# Side-chain changes in a nanobody against RsfS

The target was the ribosomal silencing factor RsfS from Eubacteriales. The site spanned strand residues Trp77, Val79 and His88, helical residues Phe97, Tyr98, Leu100 and Leu103, and a polar stretch including Ser74 and Asn76.

Target sequence: MTANELVKNTVKILDSKKAEELVAIRVKDLTILAEYFIIANGTSNTQVKMLADEVEYQLGEMGIKPHKVEGYQSGNWIVLDYIDVVVHIFLTETREFYSLERLWADGDVLNTETILGEN

Starting nanobody: QVQLVESGGGLAKPGGSLRLSCVATGTISDKYIMGWYRQAPGKDRELVAEISSDGSTNYADSVKGRFTISRDDAKNAVYLQMSDLKSEDTAVYYCNILNGKYSRDEFWLKDYWGQGTRVTVSS

The predicted pose of the binder on its target:
Amino acid sequence: MTANELVKNTVKILDSKKAEELVAIRVKDLTILAEYFIIANGTSNTQVKMLADEVEYQLGEMGIKPHKVEGYQSGNWIVLDYIDVVVHIFLTETREFYSLERLWADGDVLNTETILGEN
Amino acid sequence: QVQLVESGGGLAKPGGSLRLSCVATGTISDKYIMGWYRQAPGKDRELVAEISSDGSTNYADSVKGRFTISRDDAKNAVYLQMSDLKSEDTAVYYCNILNGKYSRDEFWLKDYWGQGTRVTVSS
Repeated sequence: MTANELVKNTVKILDSKKAEELVAIRVKDLTILAEYFIIANGTSNTQVKMLADEVEYQLGEMGIKPHKVEGYQSGNWIVLDYIDVVVHIFLTETREFYSLERLWADGDVLNTETILGEN
Repeated sequence: QVQLVESGGGLAKPGGSLRLSCVATGTISDKYIMGWYRQAPGKDRELVAEISSDGSTNYADSVKGRFTISRDDAKNAVYLQMSDLKSEDTAVYYCNILNGKYSRDEFWLKDYWGQGTRVTVSS
């Protein structure tokens, strides 16, 4: 599965589970850390964990496992590291505190509405 | 590599007070969130209170008005003042820090947890 295909599948999963403020950013030309970041919120620590669980479960059914998972227990900021694609799931207040998107404001933001229209 | 040491747990009567302390040692970033979680037997670990490095606080509804979180940056410590204790506050209390570094060239994130301190509230 290509990094772009992984992004599209992950965006669809997060949207289907009602993640808020869902954004995908292509950062390949800006850093060596990843090709894409996906950023989304849950409204509670429980929802943040559920969103992370669902992404991991559905991608796992497709044979894709994360290299690393961080932050799961607190549910403030969970990172699912798929190497070329890094998924950030925040509690809403924690996303505001860290302001992660400001660091990548000049990245290529993908059109999630177009992704969600595809099957 | 952060180590958290909790203290201050123990036995209290309903209506009583306890003060929990947590000291963090190691490499701590300028942006972090420290807090207290608790786990009663047979239940999931739940947030009690947290404080961000900018001073912002967040409390579980069940403890608002009774518990106060505070921090001492010089010591990298957080405190939980628990007042008007109830039997449902009985749990193991865990200190937590969400610590990390992020820039365009470096990213890491780690949750660190203490070993827990037991609080028992009974008549």

All structures and outcomes came from computer prediction, with nothing measured at the bench. Each round changed the nanobody's parent sequence, the best design up to that point. Numbering runs sequentially along each chain, not by an antibody scheme.

## Ile33Tyr

Ile33Tyr, in CDR1, left predicted binding about the same. Isoleucine had rested against target Phe97. Tyrosine kept that contact, reached Asn76 and hydrogen-bonded to Thr94, but the extra reach brought no clear benefit, and it was not kept.

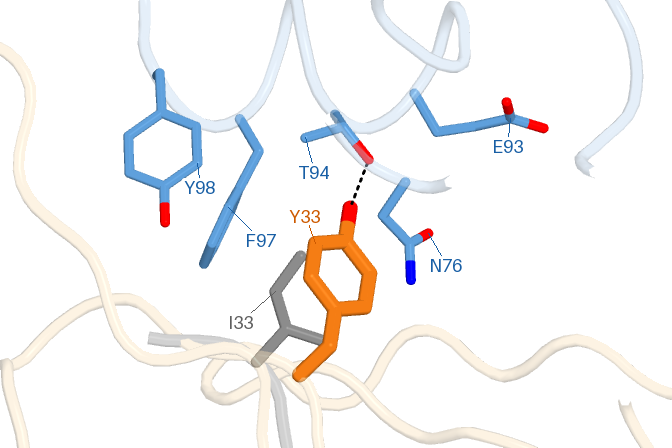
Ile33Tyr near target Asn76, Thr94 and Phe97, with the old side chain gray, the new one orange and target residues blue. Throughout, dashed lines are the polar contacts of just the one model drawn; a bond that most other predictions lack is treated as absent in the text.

## Tyr102Lys

The Tyr102Lys variant was predicted to bind worse. This CDR3 tyrosine had packed against target Trp77, Tyr98, Leu100 and Leu103, a hydrophobic patch that probably disfavors charge. With lysine, the nanobody could not be placed reliably.

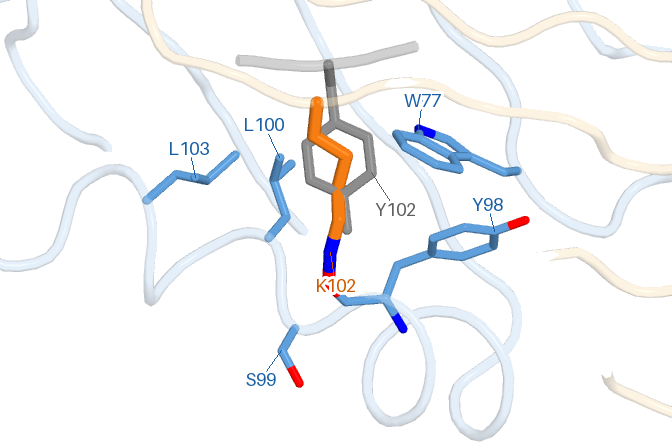
Tyr102Lys beside target Trp77, Tyr98, Leu100 and Leu103.

## Leu98Gly/Lys110Ser

Leu98Gly/Lys110Ser, both in CDR3, made predicted binding far worse and left the pose uncertain. Leucine had leaned on target Trp77, whereas lysine only grazed Glu70. Losing the leucine's packing is a plausible cause, though neither change was tested alone.

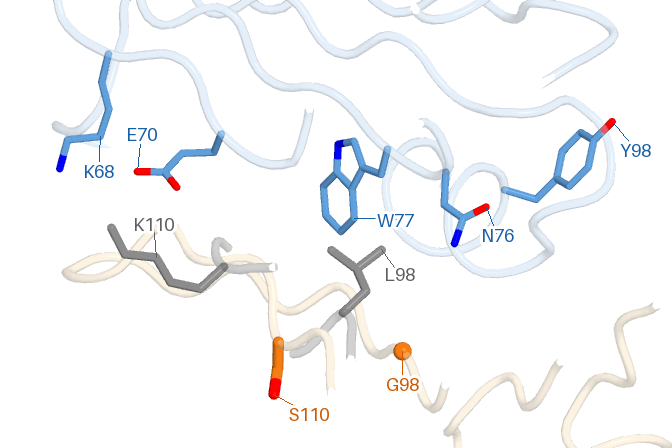
Leu98Gly/Lys110Ser with target Glu70, Asn76 and Trp77.

## Ser53Tyr/Lys110Leu

With Ser53Tyr in CDR2 and Lys110Leu in CDR3, the nanobody was predicted to bind worse, and no dependable pose emerged. The original residues had only brushed target Phe97 and Glu70, respectively, so their contacts do not explain the loss.

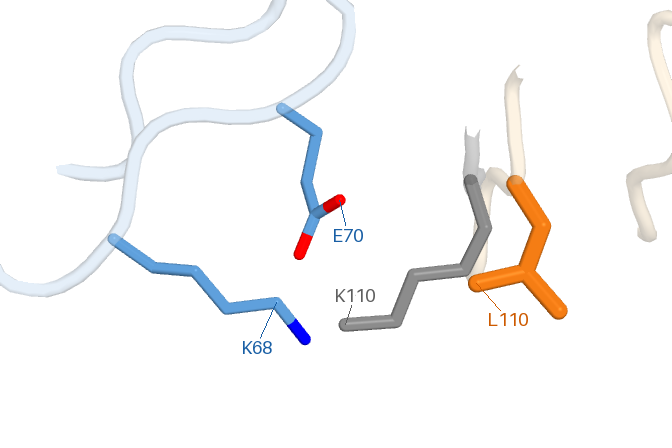
Lys110Leu near target Lys68 and Glu70.

## Tyr32Met

Tyr32Met, in CDR1, made little predicted difference and was set aside. Tyrosine had skimmed target Phe97 and Tyr98, and methionine skimmed only Phe97, suggesting a peripheral position.

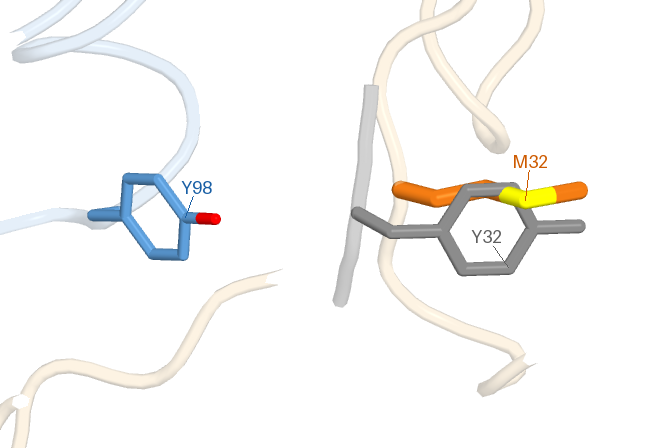
Tyr32Met next to target Tyr98.

## Arg104Gln/Asp111Lys

The CDR3 pair Arg104Gln/Asp111Lys was predicted to bind far worse, with no trustworthy pose. Arginine had formed a salt bridge with target Asp106, hydrogen-bonded to the Leu103 backbone and packed against Leu103 and Trp104. Aspartate had hydrogen-bonded to target Ser74. Neutralizing the first charge, reversing the second, or both could have been responsible.

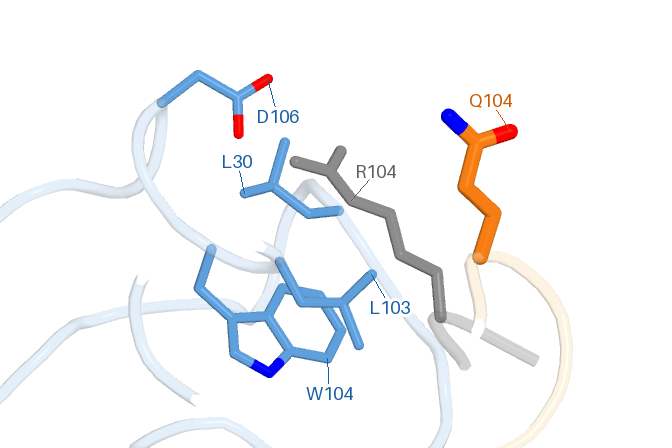
Arg104Gln, overlaid on the parent's pose, with target Leu103, Trp104 and Asp106.

## Tyr102Arg

Predicted binding was worse with Tyr102Arg. As with lysine, the placement became uncertain, reinforcing the inference that the patch around target Leu100 and Leu103 suits a positive charge poorly.

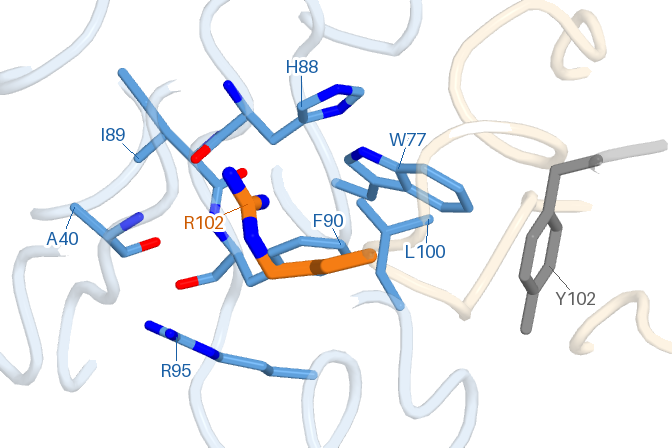
Tyr102Arg, overlaid on the parent's pose, near target Trp77, His88 and Leu100.

## Tyr102Leu

Tyr102Leu was predicted to bind better and became the parent sequence. Leucine retained the packing against target Tyr98, Leu100 and Leu103 while giving up Trp77. A compact, wholly nonpolar side chain apparently fitted this patch better than a hydroxyl-bearing ring or a charged chain.

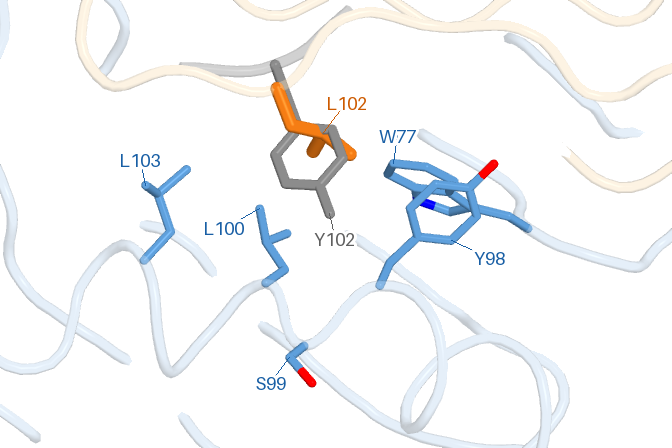
Tyr102Leu among target Trp77, Tyr98, Leu100 and Leu103.

## Lys31Ile

Lys31Ile, in CDR1, was predicted to bind far worse. Despite lying near the like charge of target Arg102, lysine had packed along Phe97 and Tyr98 and hydrogen-bonded to the Phe97 backbone. Isoleucine, shorter and lacking a side-chain donor, made no lasting contact.

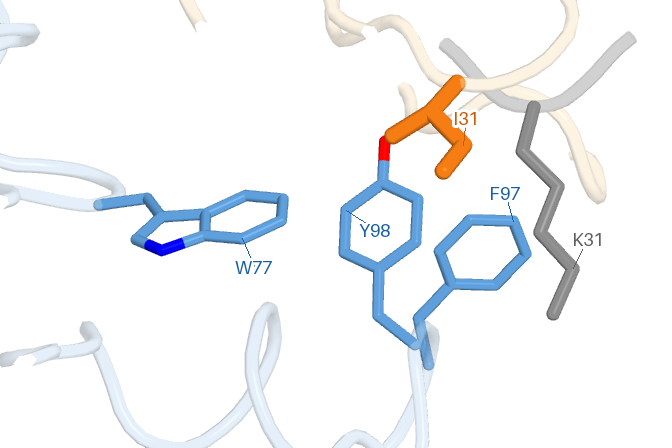
Lys31Ile beside target Phe97 and Tyr98.

## Asp105Ile/Asp111Phe

Predicted binding fell sharply with Asp105Ile/Asp111Phe in CDR3, and the pose was unresolved. Asp105 had scarcely met target Leu33, while Asp111 had made a hydrogen bond to target Ser74 that phenylalanine's side chain cannot form. That loss may have mattered, but the pair was not separated.

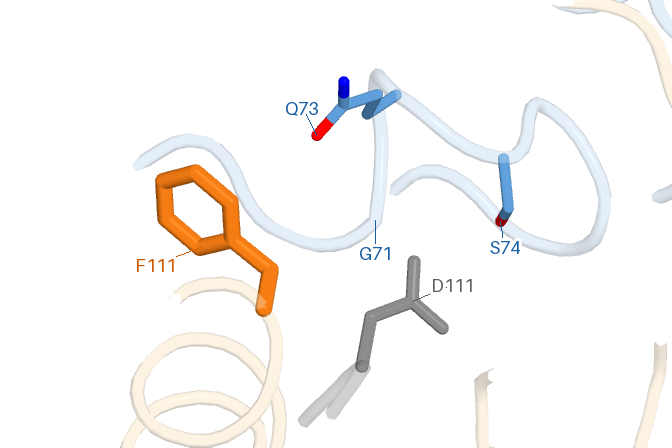
Asp111Phe, overlaid on the parent's pose, with target Gly71, Gln73 and Ser74.

## Leu102Ile/Phe107Ser

Leu102Ile/Phe107Ser, also in CDR3, was predicted to bind far worse. Isoleucine held target Tyr98 and Leu103 but lost Leu100. Phenylalanine had covered target Trp77, Val79 and His88, whereas serine merely grazed Glu70. Both changes thinned the hydrophobic packing, and Asp111's bond to target Ser74 also disappeared.

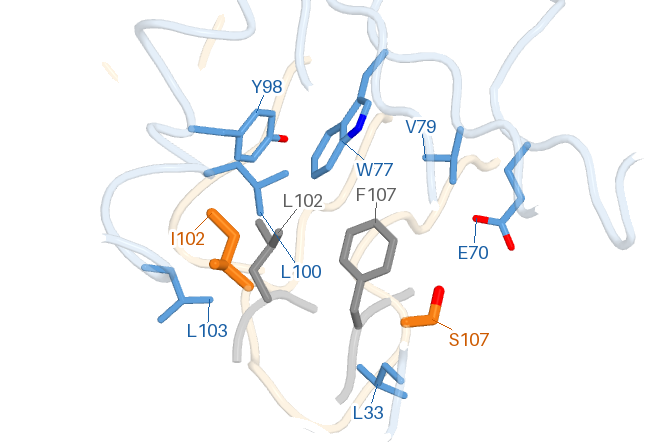
Leu102Ile/Phe107Ser with target Trp77, Val79, Tyr98, Leu100 and Leu103.

## Ile33His/Asp111His

Ile33His/Asp111His gave a far worse binding prediction and a shifted pose. In the parent sequence, isoleucine touched target Thr94, Phe97 and Tyr98, but histidine kept only Tyr98. His111 lost the bond to target Ser74 and found no stable partner. Either change could have displaced the nanobody.

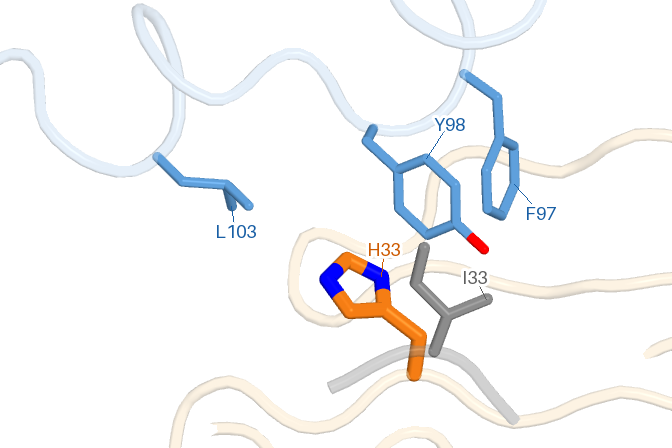
Ile33His, with the parent overlaid on the new pose, near target Phe97 and Tyr98.

## Tyr32Phe

Tyr32Phe was predicted to bind about as well as the parent sequence, which was retained. Both rings made only glancing contact with target Phe97 and Tyr98, so the hydroxyl seemed dispensable.

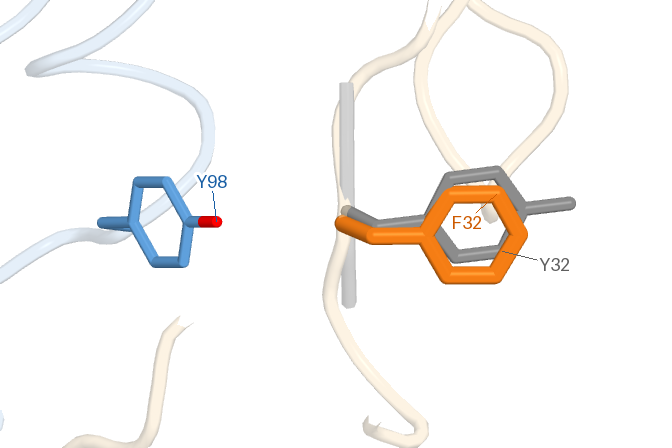
Tyr32Phe next to target Tyr98.

## Lys31Arg/Asn58Arg

Lys31Arg/Asn58Arg left the binding prediction essentially level and was not adopted. Arg31 preserved lysine's packing and hydrogen-bonded to the backbones of target Phe97 and Tyr98, consistent with a need for a long donor. In CDR2, Arg58 firmed up asparagine's faint contact with target Leu91 and bonded to Asn45.

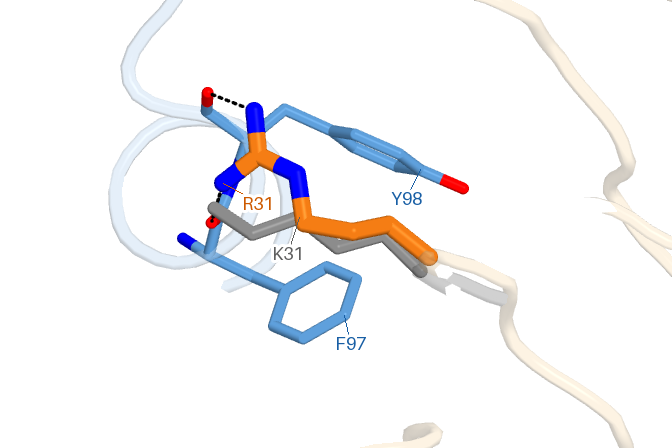
Lys31Arg beside target Phe97 and Tyr98.

## Leu98Glu

The nanobody was predicted to bind worse with Leu98Glu. Leucine had packed against target Asn76 and Trp77. Glutamate hydrogen-bonded to Ser74 and Asn76 but abandoned Trp77, and the nanobody's Asp111 and Trp113 lost their contacts with Ser74. The new bonds apparently could not repay those losses.

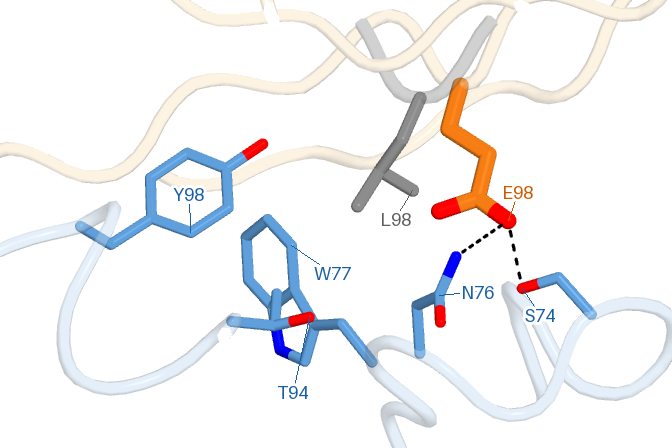
Leu98Glu with target Ser74, Asn76 and Trp77.

## Glu50Gln/Asp105Thr

Glu50Gln/Asp105Thr was predicted to bind better, and both changes were carried forward. In CDR2, glutamine kept glutamate's hydrogen bond to target Asn76, while threonine, like aspartate, hardly reached target Leu33. Elsewhere, the nanobody's Phe107 and Leu109 gained packing on target Val86 and Val79, respectively. Shedding charges with no salt-bridge partner on the target may have helped, but neither change can be credited alone.

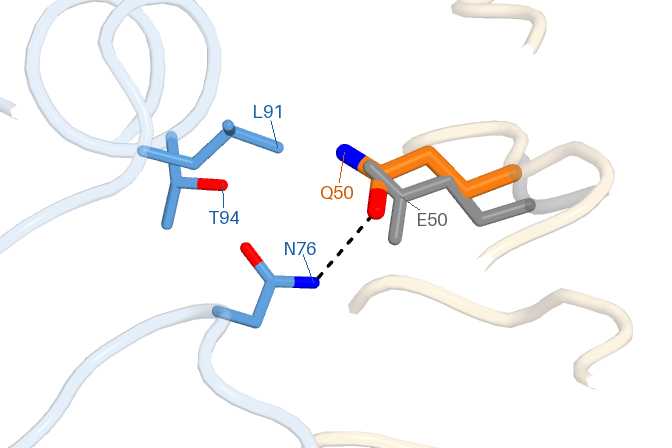
Glu50Gln near target Asn76, Leu91 and Thr94.

## Gly100Val

Gly100Val, in CDR3, improved predicted binding and was kept. Glycine had barely reached target Tyr98, whereas valine packed against both Trp77 and Tyr98. It probably filled spare room beside these rings, outweighing some packing lost elsewhere in CDR3.

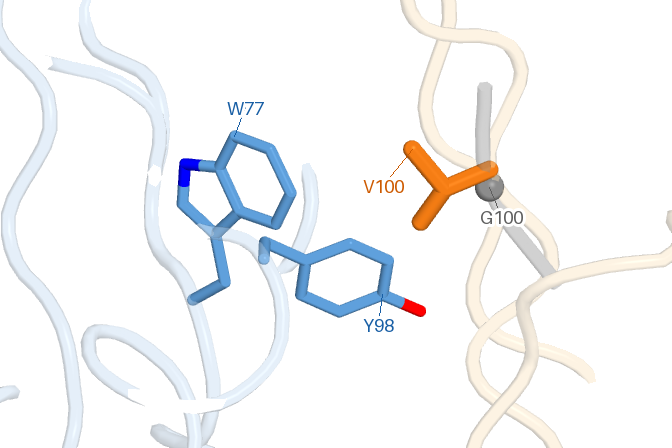
Gly100Val beside target Trp77 and Tyr98.

## The resulting design

The best design combined Glu50Gln/Gly100Val/Tyr102Leu/Asp105Thr. It was predicted to bind far better than the starting nanobody, with a confidently modelled interface.

Final nanobody: QVQLVESGGGLAKPGGSLRLSCVATGTISDKYIMGWYRQAPGKDRELVAQISSDGSTNYADSVKGRFTISRDDAKNAVYLQMSDLKSEDTAVYYCNILNVKLSRTEFWLKDYWGQGTRVTVSS

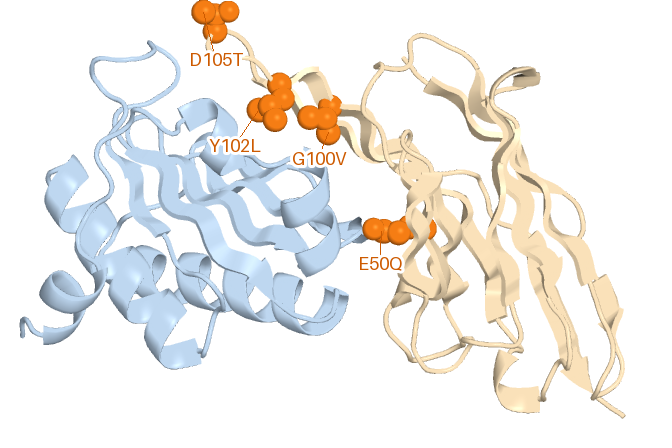
The final complex, with the target pale blue, the nanobody pale orange and the changed side chains as orange spheres.

## What this target wants from a binder

The predictions favored nonpolar CDR3 side chains over the target's hydrophobic center: Leu98 and Val100 against target Trp77, and Leu102 against target Leu100 and Leu103. Phe107 extended this cover across target Val79 and His88, although it was only changed in a pair.

Around that center, they favored a long hydrogen-bond donor at nanobody position 31, lysine or possibly arginine, reaching the target's Phe97 backbone. Gln50 supplied a neutral partner for target Asn76. Arg104's salt bridge to target Asp106 and Asp111's bond to target Ser74 also seem worth preserving, though the evidence again came from paired changes. Position 32 tolerated methionine and phenylalanine, and position 33 tolerated tyrosine.

The predictions argued against positive charge at nanobody position 102, glutamate at 98 and a short hydrophobic residue at 31. Extra hydrogen bonds alone did not ensure better predicted binding, particularly when they came at the expense of packing on target Trp77.